# Side-chain swaps in a nanobody against putative pre-16S rRNA nuclease

Target, putative pre-16S rRNA nuclease: MSRILAIDYGKKRTGVAVTDVLQIIANGLTTVPTHQLLDFILKYVEKEPVERIIVGHPKQMNNQESENMRNIVPFVNQLRKKIPDIPVEFVDERFTSVLAHQAMLDGGLKKKDRQNKALVDEISATIILQSYLESKKYI

Starting nanobody binder, numbered sequentially along the chain: EVQLVESGGGLVQPGGSLTLSCAASGFDFILYNMAWYRQAPGKKRELVAFINIIGSTKYMDSVKGRFTISRDNAKNSVYLQMNSLRAEDTAVYYCAASKFGSPDFSWGQGTLVTVSS

Structure prediction before any mutation:
């Protein structure tokens, strides 16, 4: 058992979260400029044991692909070619940014922290990862 | 500097309950993940319960349904409610804090919980 990496892919910025090696705790890792994301992941998996990468996949209510998917699919194809031994899996992440903001309010985070885009992106990626870990309990 | 002070440990009978408290200071508590770990004599320190900065929780399997972690950001405190205690829960319990995004924990000094007839 080793780490699971989660990404909340965005046009300009991508939030990244990761588990511990026992896959119990999900935590934010970093936010990177999206154009640097592939290099970041390649360097990270060289240094840390990663068994799976999960990518947020927004679905529209009528099953049309979002505009963001035009960018995500080529990125995932490149990632699979570069590290074919690590599975890359899509998960439903609709509303994770909204959920992240609401959770920050409910947790009492101050306005300056709620306006910190990197923190929001990392929390969104953490929510994606937490949801994935919970779903494993039923499989 | 991160300071964590545990309290509430003691001797309790099997089936009993106990509440551990951890008072935190020296850091912006709201931006830290919090956890309880325990260590029995001759055993490795193990995670008992975890609560992140947005209130999401995780528990080790052996304590699920019996233990509850919570945090009070206004009081800079984290709690562990322990119910239906068993002899195997006997350990020194440690409060731990990790800034969100950091893998490293800071540790308290620990509080002893003994479950015995």
């Amino acid at each position: 058992m080793s780490r699971i990496l989660a990404i909340d892919y965005g046009k300009k910025r991508t939030g990244v979260a990761v588990t511990d090696v026992l896959q119990i705790i999900a935590n934010g890792l970093t936010t990177v400029p999206t154009h640097q994301l592939l290099d970041f992941i390649l360097k990270y998996v060289e240094k840390e044991p990663v068994e799976r990468i999960i990518v947020g996949h927004p679905k529209q209510m009528n099953n049309q692909e979002s505009e963001n998917m035009r960018n995500i699919v080529p990125f995932v194809n490149q990632l699979r070619k570069k590290i074919p031994d690590i599975p890359v899996e899509f998960v439903d992440e609709r509303f994770t940014s909204v959920l992240a903001h609401q959770a920050m309010l409910d947790g009492g985070l101050k306005k300056k922290d709620r306006q910190n885009k990197a923190l929001v992106d990392e929390i969104s990626a953490t929510i994606i990862l937490q949801s994935y870990l919970e779903s494993k309990k039923y499989i | 500097e991160v300071q964590l002070v545990e309290s509430g440990g003691g001797l309790v009978q099997p089936g009993g309950s106990l509440t551990l408290s951890c008072a935190a200071s020296g850091f912006d508590f709201i931006l830290y993940n919090m956890a309880w770990y325990r260590q029995a004599p001759g055993k490795k320190r193990e995670l008992v319960a975890f609560i992140n900065i947005i209130g999401s929780t995780k528990y080790m399997d052996s304590v699920k349904g019996r233990f509850t972690i919570s945090r009070d950001n206004a009081k800079n405190s984290v709690y562990l409610q322990m119910n239906s205690l068993r002899a195997e829960d006997t350990a020194v319990y440690y409060c731990a804090a990790s800034k969100f995004g950091s893998p490293d924990f800071s540790w308290g000094q620990g509080t002893l919980v003994t479950v015995s007839s």

All structures and outcomes here are computed predictions, not experimental measurements.

## Trial 1

Binder Ser56, in CDR2, hydrogen-bonds to Gln130 on a target helix. Would p.Ser56Leu be a gain or a loss for predicted binding?

Prediction: A gain. This design becomes the baseline, the best so far, on which further swaps are made.

Leu56 rests against target Gln130. Binder Asn52 loses its hydrogen bond to that residue, binder Ile30 leaves target Gly108, and binder Lys58 trades a salt bridge with target Glu134 for contact with target Ile24. The added packing may outweigh the lost polar bonds.

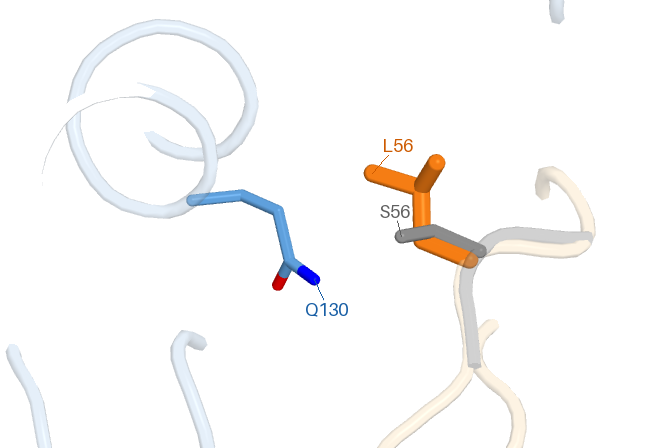
The p.Ser56Leu swap beside target Gln130, with the old side chain gray, the new one orange and the target blue. In every panel, a dashed line is a polar contact in that particular model; the discussion ignores those that don't recur across predictions.

## Trial 2

Binder Leu56 touches target Gln130, while Phe100 in CDR3 lies against target Gly28, Leu119, Glu122 and Ile123. What is the verdict on p.Leu56Tyr/p.Phe100Leu?

Prediction: Strongly detrimental. The baseline stays.

The variant cannot be placed reliably on the target, so its contacts are unknown. Tyrosine may crowd position 56, or leucine may cover too little of the surface under the phenylalanine ring.

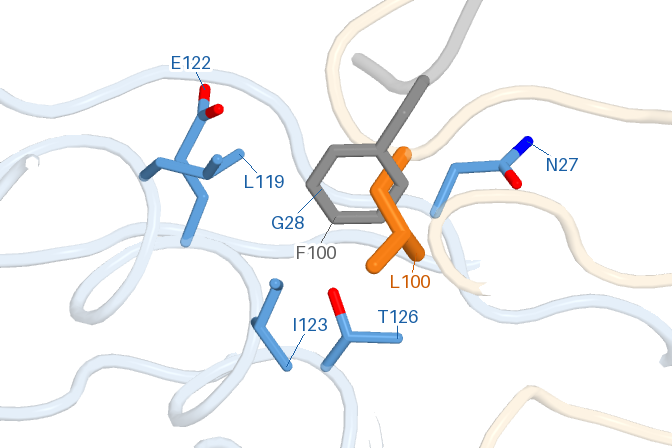
The p.Phe100Leu swap among target Asn27, Gly28, Leu119, Glu122, Ile123 and Thr126.

## Trial 3

In the binder's CDR2, Ile53 touches target Ile123 and Leu56 touches target Gln130. Does predicted binding rise after p.Ile53Val/p.Leu56Tyr?

Prediction: No, it falls sharply, and neither swap is kept.

No dependable complex emerges. Tyr56 is shared with the previous trial, which casts suspicion on its bulky ring, but it is not tested alone. Shortening Ile53 could also weaken hydrophobic packing.

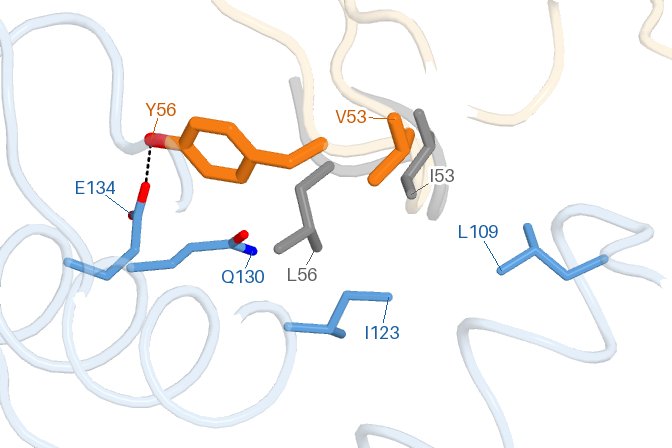
The p.Ile53Val/p.Leu56Tyr swaps with target Leu109, Ile123, Gln130 and Glu134.

## Trial 4

Binder Gly101, in CDR3, hydrogen-bonds through its backbone to Asn27 on a target strand. With p.Gly101Arg, would the modelled binder hold on more firmly?

Prediction: No, far less firmly. The baseline stands.

The binding arrangement becomes uncertain. Glycine lets a backbone approach closely and bend in unusual ways, so arginine probably crowds the strand or distorts the loop.

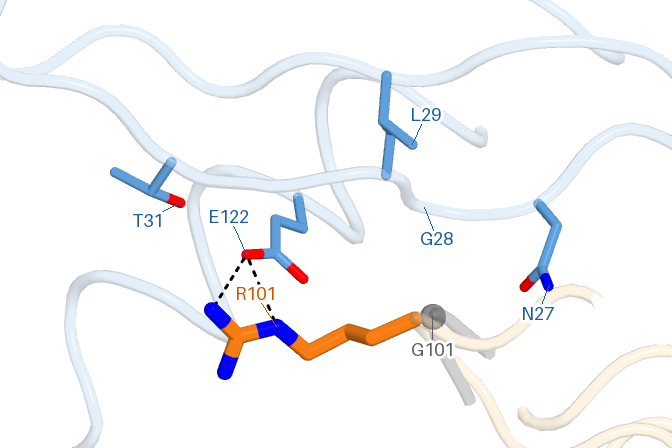
The p.Gly101Arg swap near target Asn27, Gly28, Leu29, Thr31 and Glu122.

## Trial 5

Binder Ile54, in CDR2, nestles against target Ala103, Ile123 and Ile127, and the binder's Gly101 backbone bonds to target Asn27. Would p.Ile54Thr/p.Gly101Phe be a gain or a loss?

Prediction: A large loss. Both swaps are dropped.

The model offers no trustworthy contacts. Threonine brings a hydroxyl to a nonpolar patch, and phenylalanine adds bulk where arginine already fares badly. Either could account for the loss.

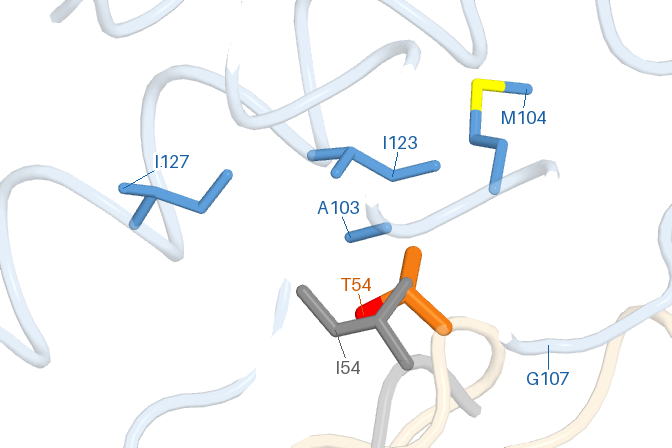
The p.Ile54Thr swap with target Ala103, Met104, Gly107, Ile123 and Ile127.

## Trial 6

Binder Leu31, in CDR1, touches target Leu109 and Asp113. Binder Lys58 meets target Ile24, and the backbone of Ser102 in CDR3 hydrogen-bonds to target Asn27. What is the verdict on p.Leu31Asn/p.Lys58Thr/p.Ser102Ala?

Prediction: Highly detrimental. The baseline is unchanged.

The binder finds no clear seat. Alanine can still make a backbone bond, so reduced packing at 31 or 58 is a plausible cause, though the effects cannot be separated.

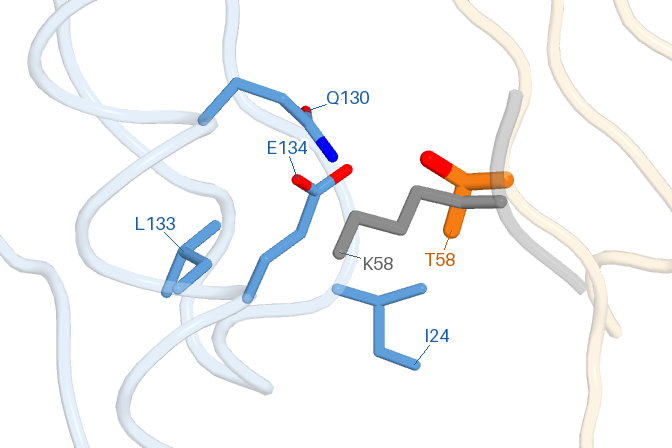
The p.Lys58Thr swap with target Ile24, Gln130, Leu133 and Glu134.

## Trial 7

Binder Lys58, in CDR2, leans on Ile24 in a target loop. Does predicted binding rise after p.Lys58Arg?

Prediction: Yes, it rises greatly. This is the new baseline.

Arg58 hydrogen-bonds to the backbone of target Gln23 and Ile24, lies against target Ile24, Gln130 and Leu133, and forms a salt bridge with target Glu134. Binder Ile54 also picks up target Met104. Since the charge is unchanged, the benefit likely comes from arginine's broad, flat guanidinium group, which can donate hydrogen bonds in several directions and so link the target's loop and helix.

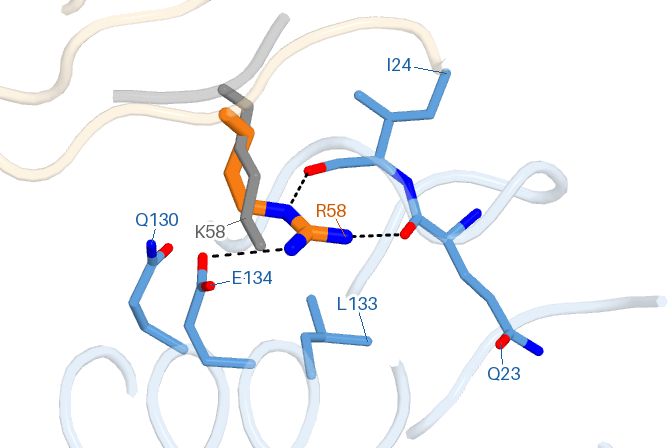
The p.Lys58Arg swap among target Gln23, Ile24, Gln130, Leu133 and Glu134.

## Trial 8

Binder Phe50, in CDR2, sits against target Ile25. With p.Phe50Arg, would the modelled binder grip more firmly?

Prediction: No, much less firmly. The swap is discarded.

The complex is too uncertain to read. A long, charged side chain is probably costly to bury beside isoleucine, whose side chain offers it no polar partner.

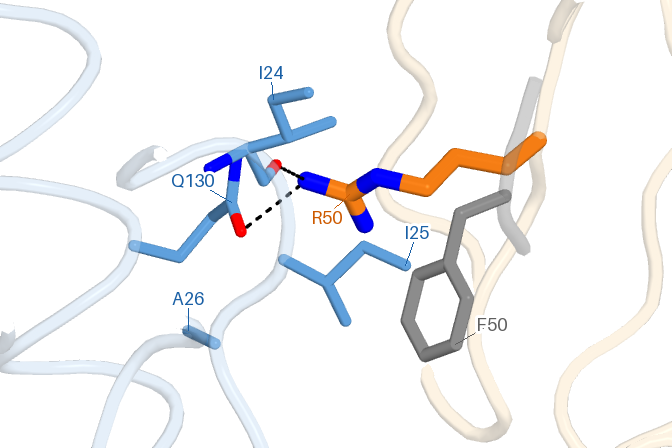
The p.Phe50Arg swap near target Ile24, Ile25, Ala26 and Gln130.

## Trial 9

Binder Leu31 touches target Leu109 and Asp113, and binder Arg58 spans from target Gln23 and Ile24 to Glu134. Binder Phe100 covers target Gly28, Leu119, Glu122, Ile123 and Thr126. Would p.Leu31Lys/p.Arg58Gln/p.Phe100Val be a gain or a loss?

Prediction: A heavy loss. The baseline holds.

No reliable placement results. Glutamine cannot form arginine's salt bridge, valine covers less than phenylalanine, and lysine puts a charge near target Leu109. Any of these may contribute.

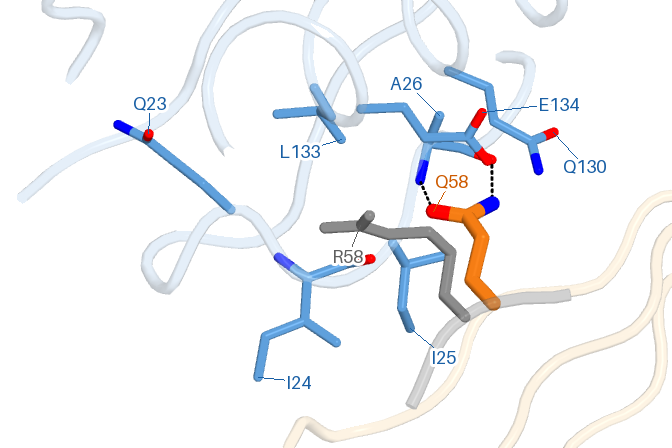
The p.Arg58Gln swap with target residues including Gln23, Ile24, Gln130, Leu133 and Glu134.

## Trial 10

Binder Leu31 meets target Leu109 and Asp113, while binder Ile53 and Leu56 meet target Ile123 and Gln130, respectively. What is the verdict on p.Leu31Asn/p.Ile53Met/p.Leu56His?

Prediction: Severely detrimental. None is carried forward.

The new contacts cannot be established. Both leucines become more polar and the branched isoleucine becomes flexible, so packing may loosen at any of these sites.

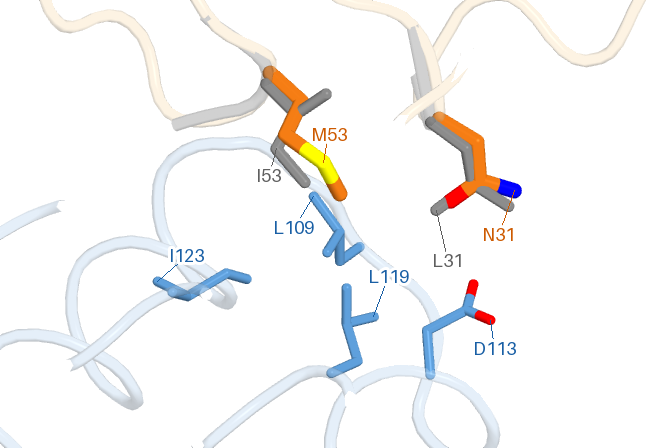
The p.Leu31Asn/p.Ile53Met swaps, overlaid on the baseline's pose, with target Leu109, Asp113, Leu119 and Ile123.

## Trial 11

Binder Ile30, in CDR1, touches target Leu109, and binder Phe105, in CDR3, touches target Ile25. Does predicted binding rise after p.Ile30Thr/p.Phe105Trp?

Prediction: Yes, it rises. Both swaps enter the baseline.

Thr30 keeps the contact with target Leu109, while Trp105 only grazes target Ile25. These contacts do not explain the gain, and neither swap can be credited alone.

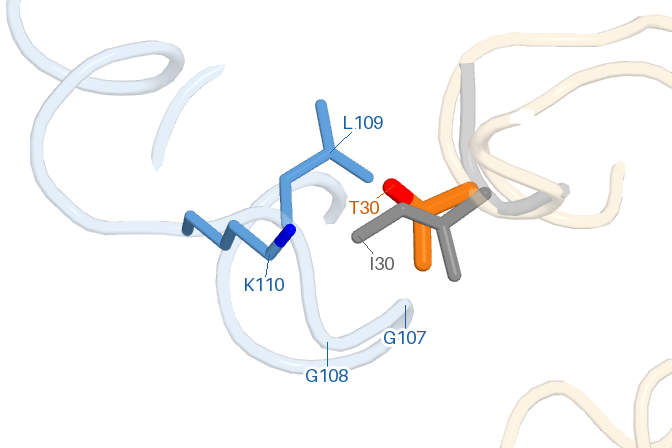
The p.Ile30Thr swap beside target Gly107, Gly108, Leu109 and Lys110.

## Trial 12

Binder Gly55, in CDR2, has no consistent contact with the target. With p.Gly55Arg, would the modelled binder hold on more firmly?

Prediction: No, about as firmly as before. The baseline keeps glycine.

Arg55 hydrogen-bonds to the backbone of target Asp106. That bond may only just repay the cost of displacing water and restraining a long side chain.

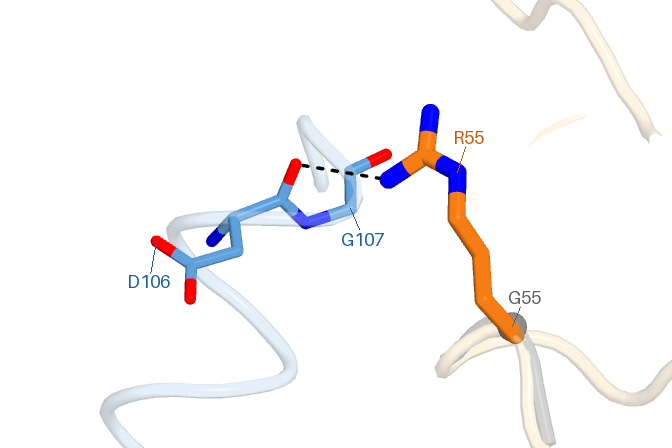
The p.Gly55Arg swap near target Asp106 and Gly107.

## Trial 13

Binder Leu31 rests on target Leu109 and Asp113, and binder Ile54 on target Ala103, Ile123 and Ile127. Would p.Leu31Phe/p.Ile54Thr be a gain or a loss?

Prediction: A large loss. Neither swap is retained.

The model settles on no convincing complex. Thr54 again accompanies a steep drop, consistent with a patch that prefers nonpolar partners, but a ring at 31 might also fit poorly.

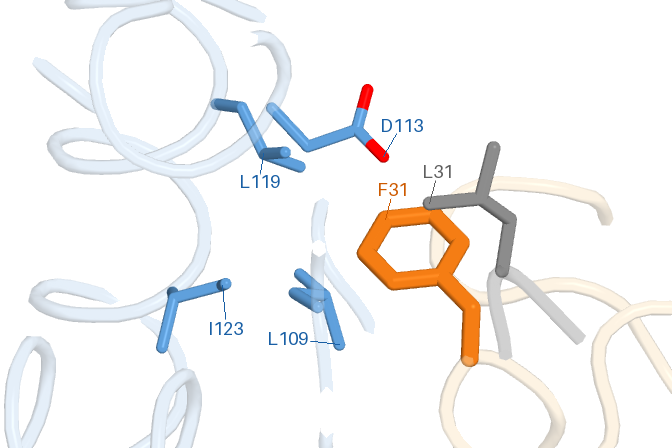
The p.Leu31Phe swap with target Leu109, Asp113, Leu119 and Ile123.

## Trial 14

Binder Ser98, in CDR3, makes no lasting contact with the target. What is the verdict on p.Ser98Ala?

Prediction: Neutral. Serine stays in the baseline.

Ala98 does not engage the target either, which suggests that the hydroxyl here matters little to the interface.

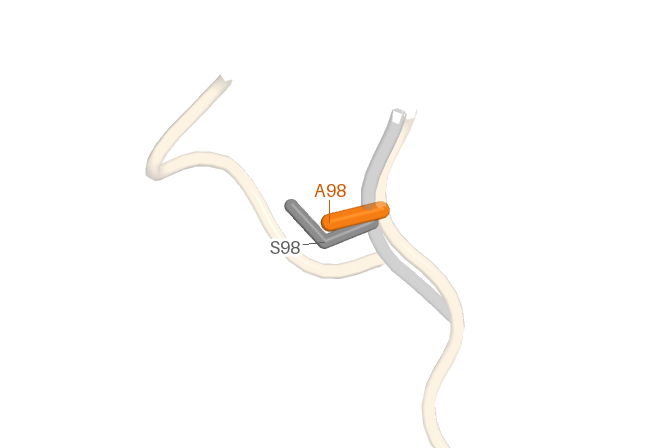
The p.Ser98Ala swap, with no target residue close enough to draw.

## Trial 15

Binder Phe50 touches target Ile25, whereas binder Tyr59 in CDR2 and Pro103 in CDR3 have no regular target partner. Does predicted binding rise after p.Phe50Gly/p.Tyr59Phe/p.Pro103Glu?

Prediction: Yes, it rises. All three swaps join the baseline.

Glu103 forms a salt bridge with target Arg3. Gly50 only brushes target Ile24 and Ile25, and Phe59 just reaches target Ile24. Binder Thr30 gains contact with target Gly108 and binder Asn33 with target Ile25, while binder Asn52 hydrogen-bonds to the backbone of target Ala26.

In exchange, binder Leu47 leaves target Ile25, binder Ile54 leaves target Ile123, and the binder's Thr57 backbone loses a hydrogen bond to target Gln130. The salt bridge may help, and removing the ring at 50 may let the interface resettle, but no swap is isolated.

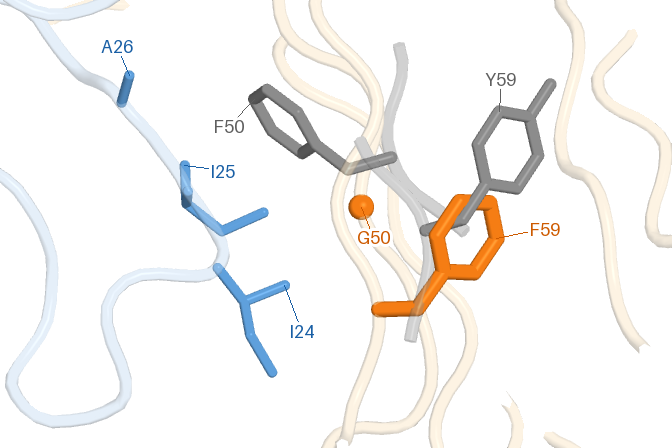
The p.Phe50Gly/p.Tyr59Phe swaps beside target Ile24, Ile25 and Ala26.

## What the target wants from a binder

The best design overall: EVQLVESGGGLVQPGGSLTLSCAASGFDFTLYNMAWYRQAPGKKRELVAGINIIGLTRFMDSVKGRFTISRDNAKNSVYLQMNSLRAEDTAVYYCAASKFGSEDWSWGQGTLVTVSS

It carries p.Ile30Thr/p.Phe50Gly/p.Ser56Leu/p.Lys58Arg/p.Tyr59Phe/p.Pro103Glu/p.Phe105Trp. It is predicted to bind far better than the starting nanobody, and its interface is modelled with confidence.

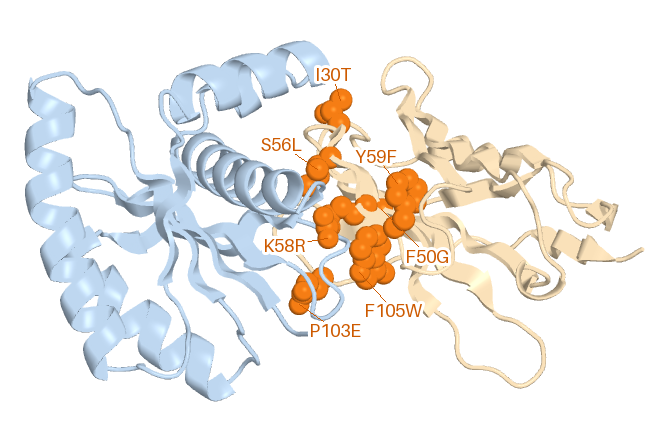
The whole final complex, with the target pale blue, the binder pale orange and the side chains that differ from the start as orange spheres.

The predictions most clearly favor two residues in the binder's CDR2, each supported by a single swap. Arginine at 58 reaches the target backbone around Gln23, although its salt bridge to target Glu134 is absent from the final model. Leucine at 56 lies along target Gln130 and Glu134.

In CDR3, they favor glycine at 101, where the binder's backbone, together with that of Ser102, bonds to target Asn27. They also lean toward keeping the binder's hydrophobic contacts: Phe100 around target Leu119 and Ile123, Leu31 on target Leu109, Ile53 on target Ile123, and Ile54 on target Ala103 and Ile127. That evidence is weaker, because these positions change only in combination.

Binder Thr30 and Trp105 are favored as a pair. Binder Gly50, Phe59 and Glu103 are favored as a set, with the acid facing target Arg3, so a ring at 50 is dispensable in that setting.

The predictions argue against arginine at binder positions 50 and 101 and, less certainly, against tyrosine at 56, threonine at 54 and smaller side chains at 100. Arginine at 55 and alanine at 98 make little predicted difference.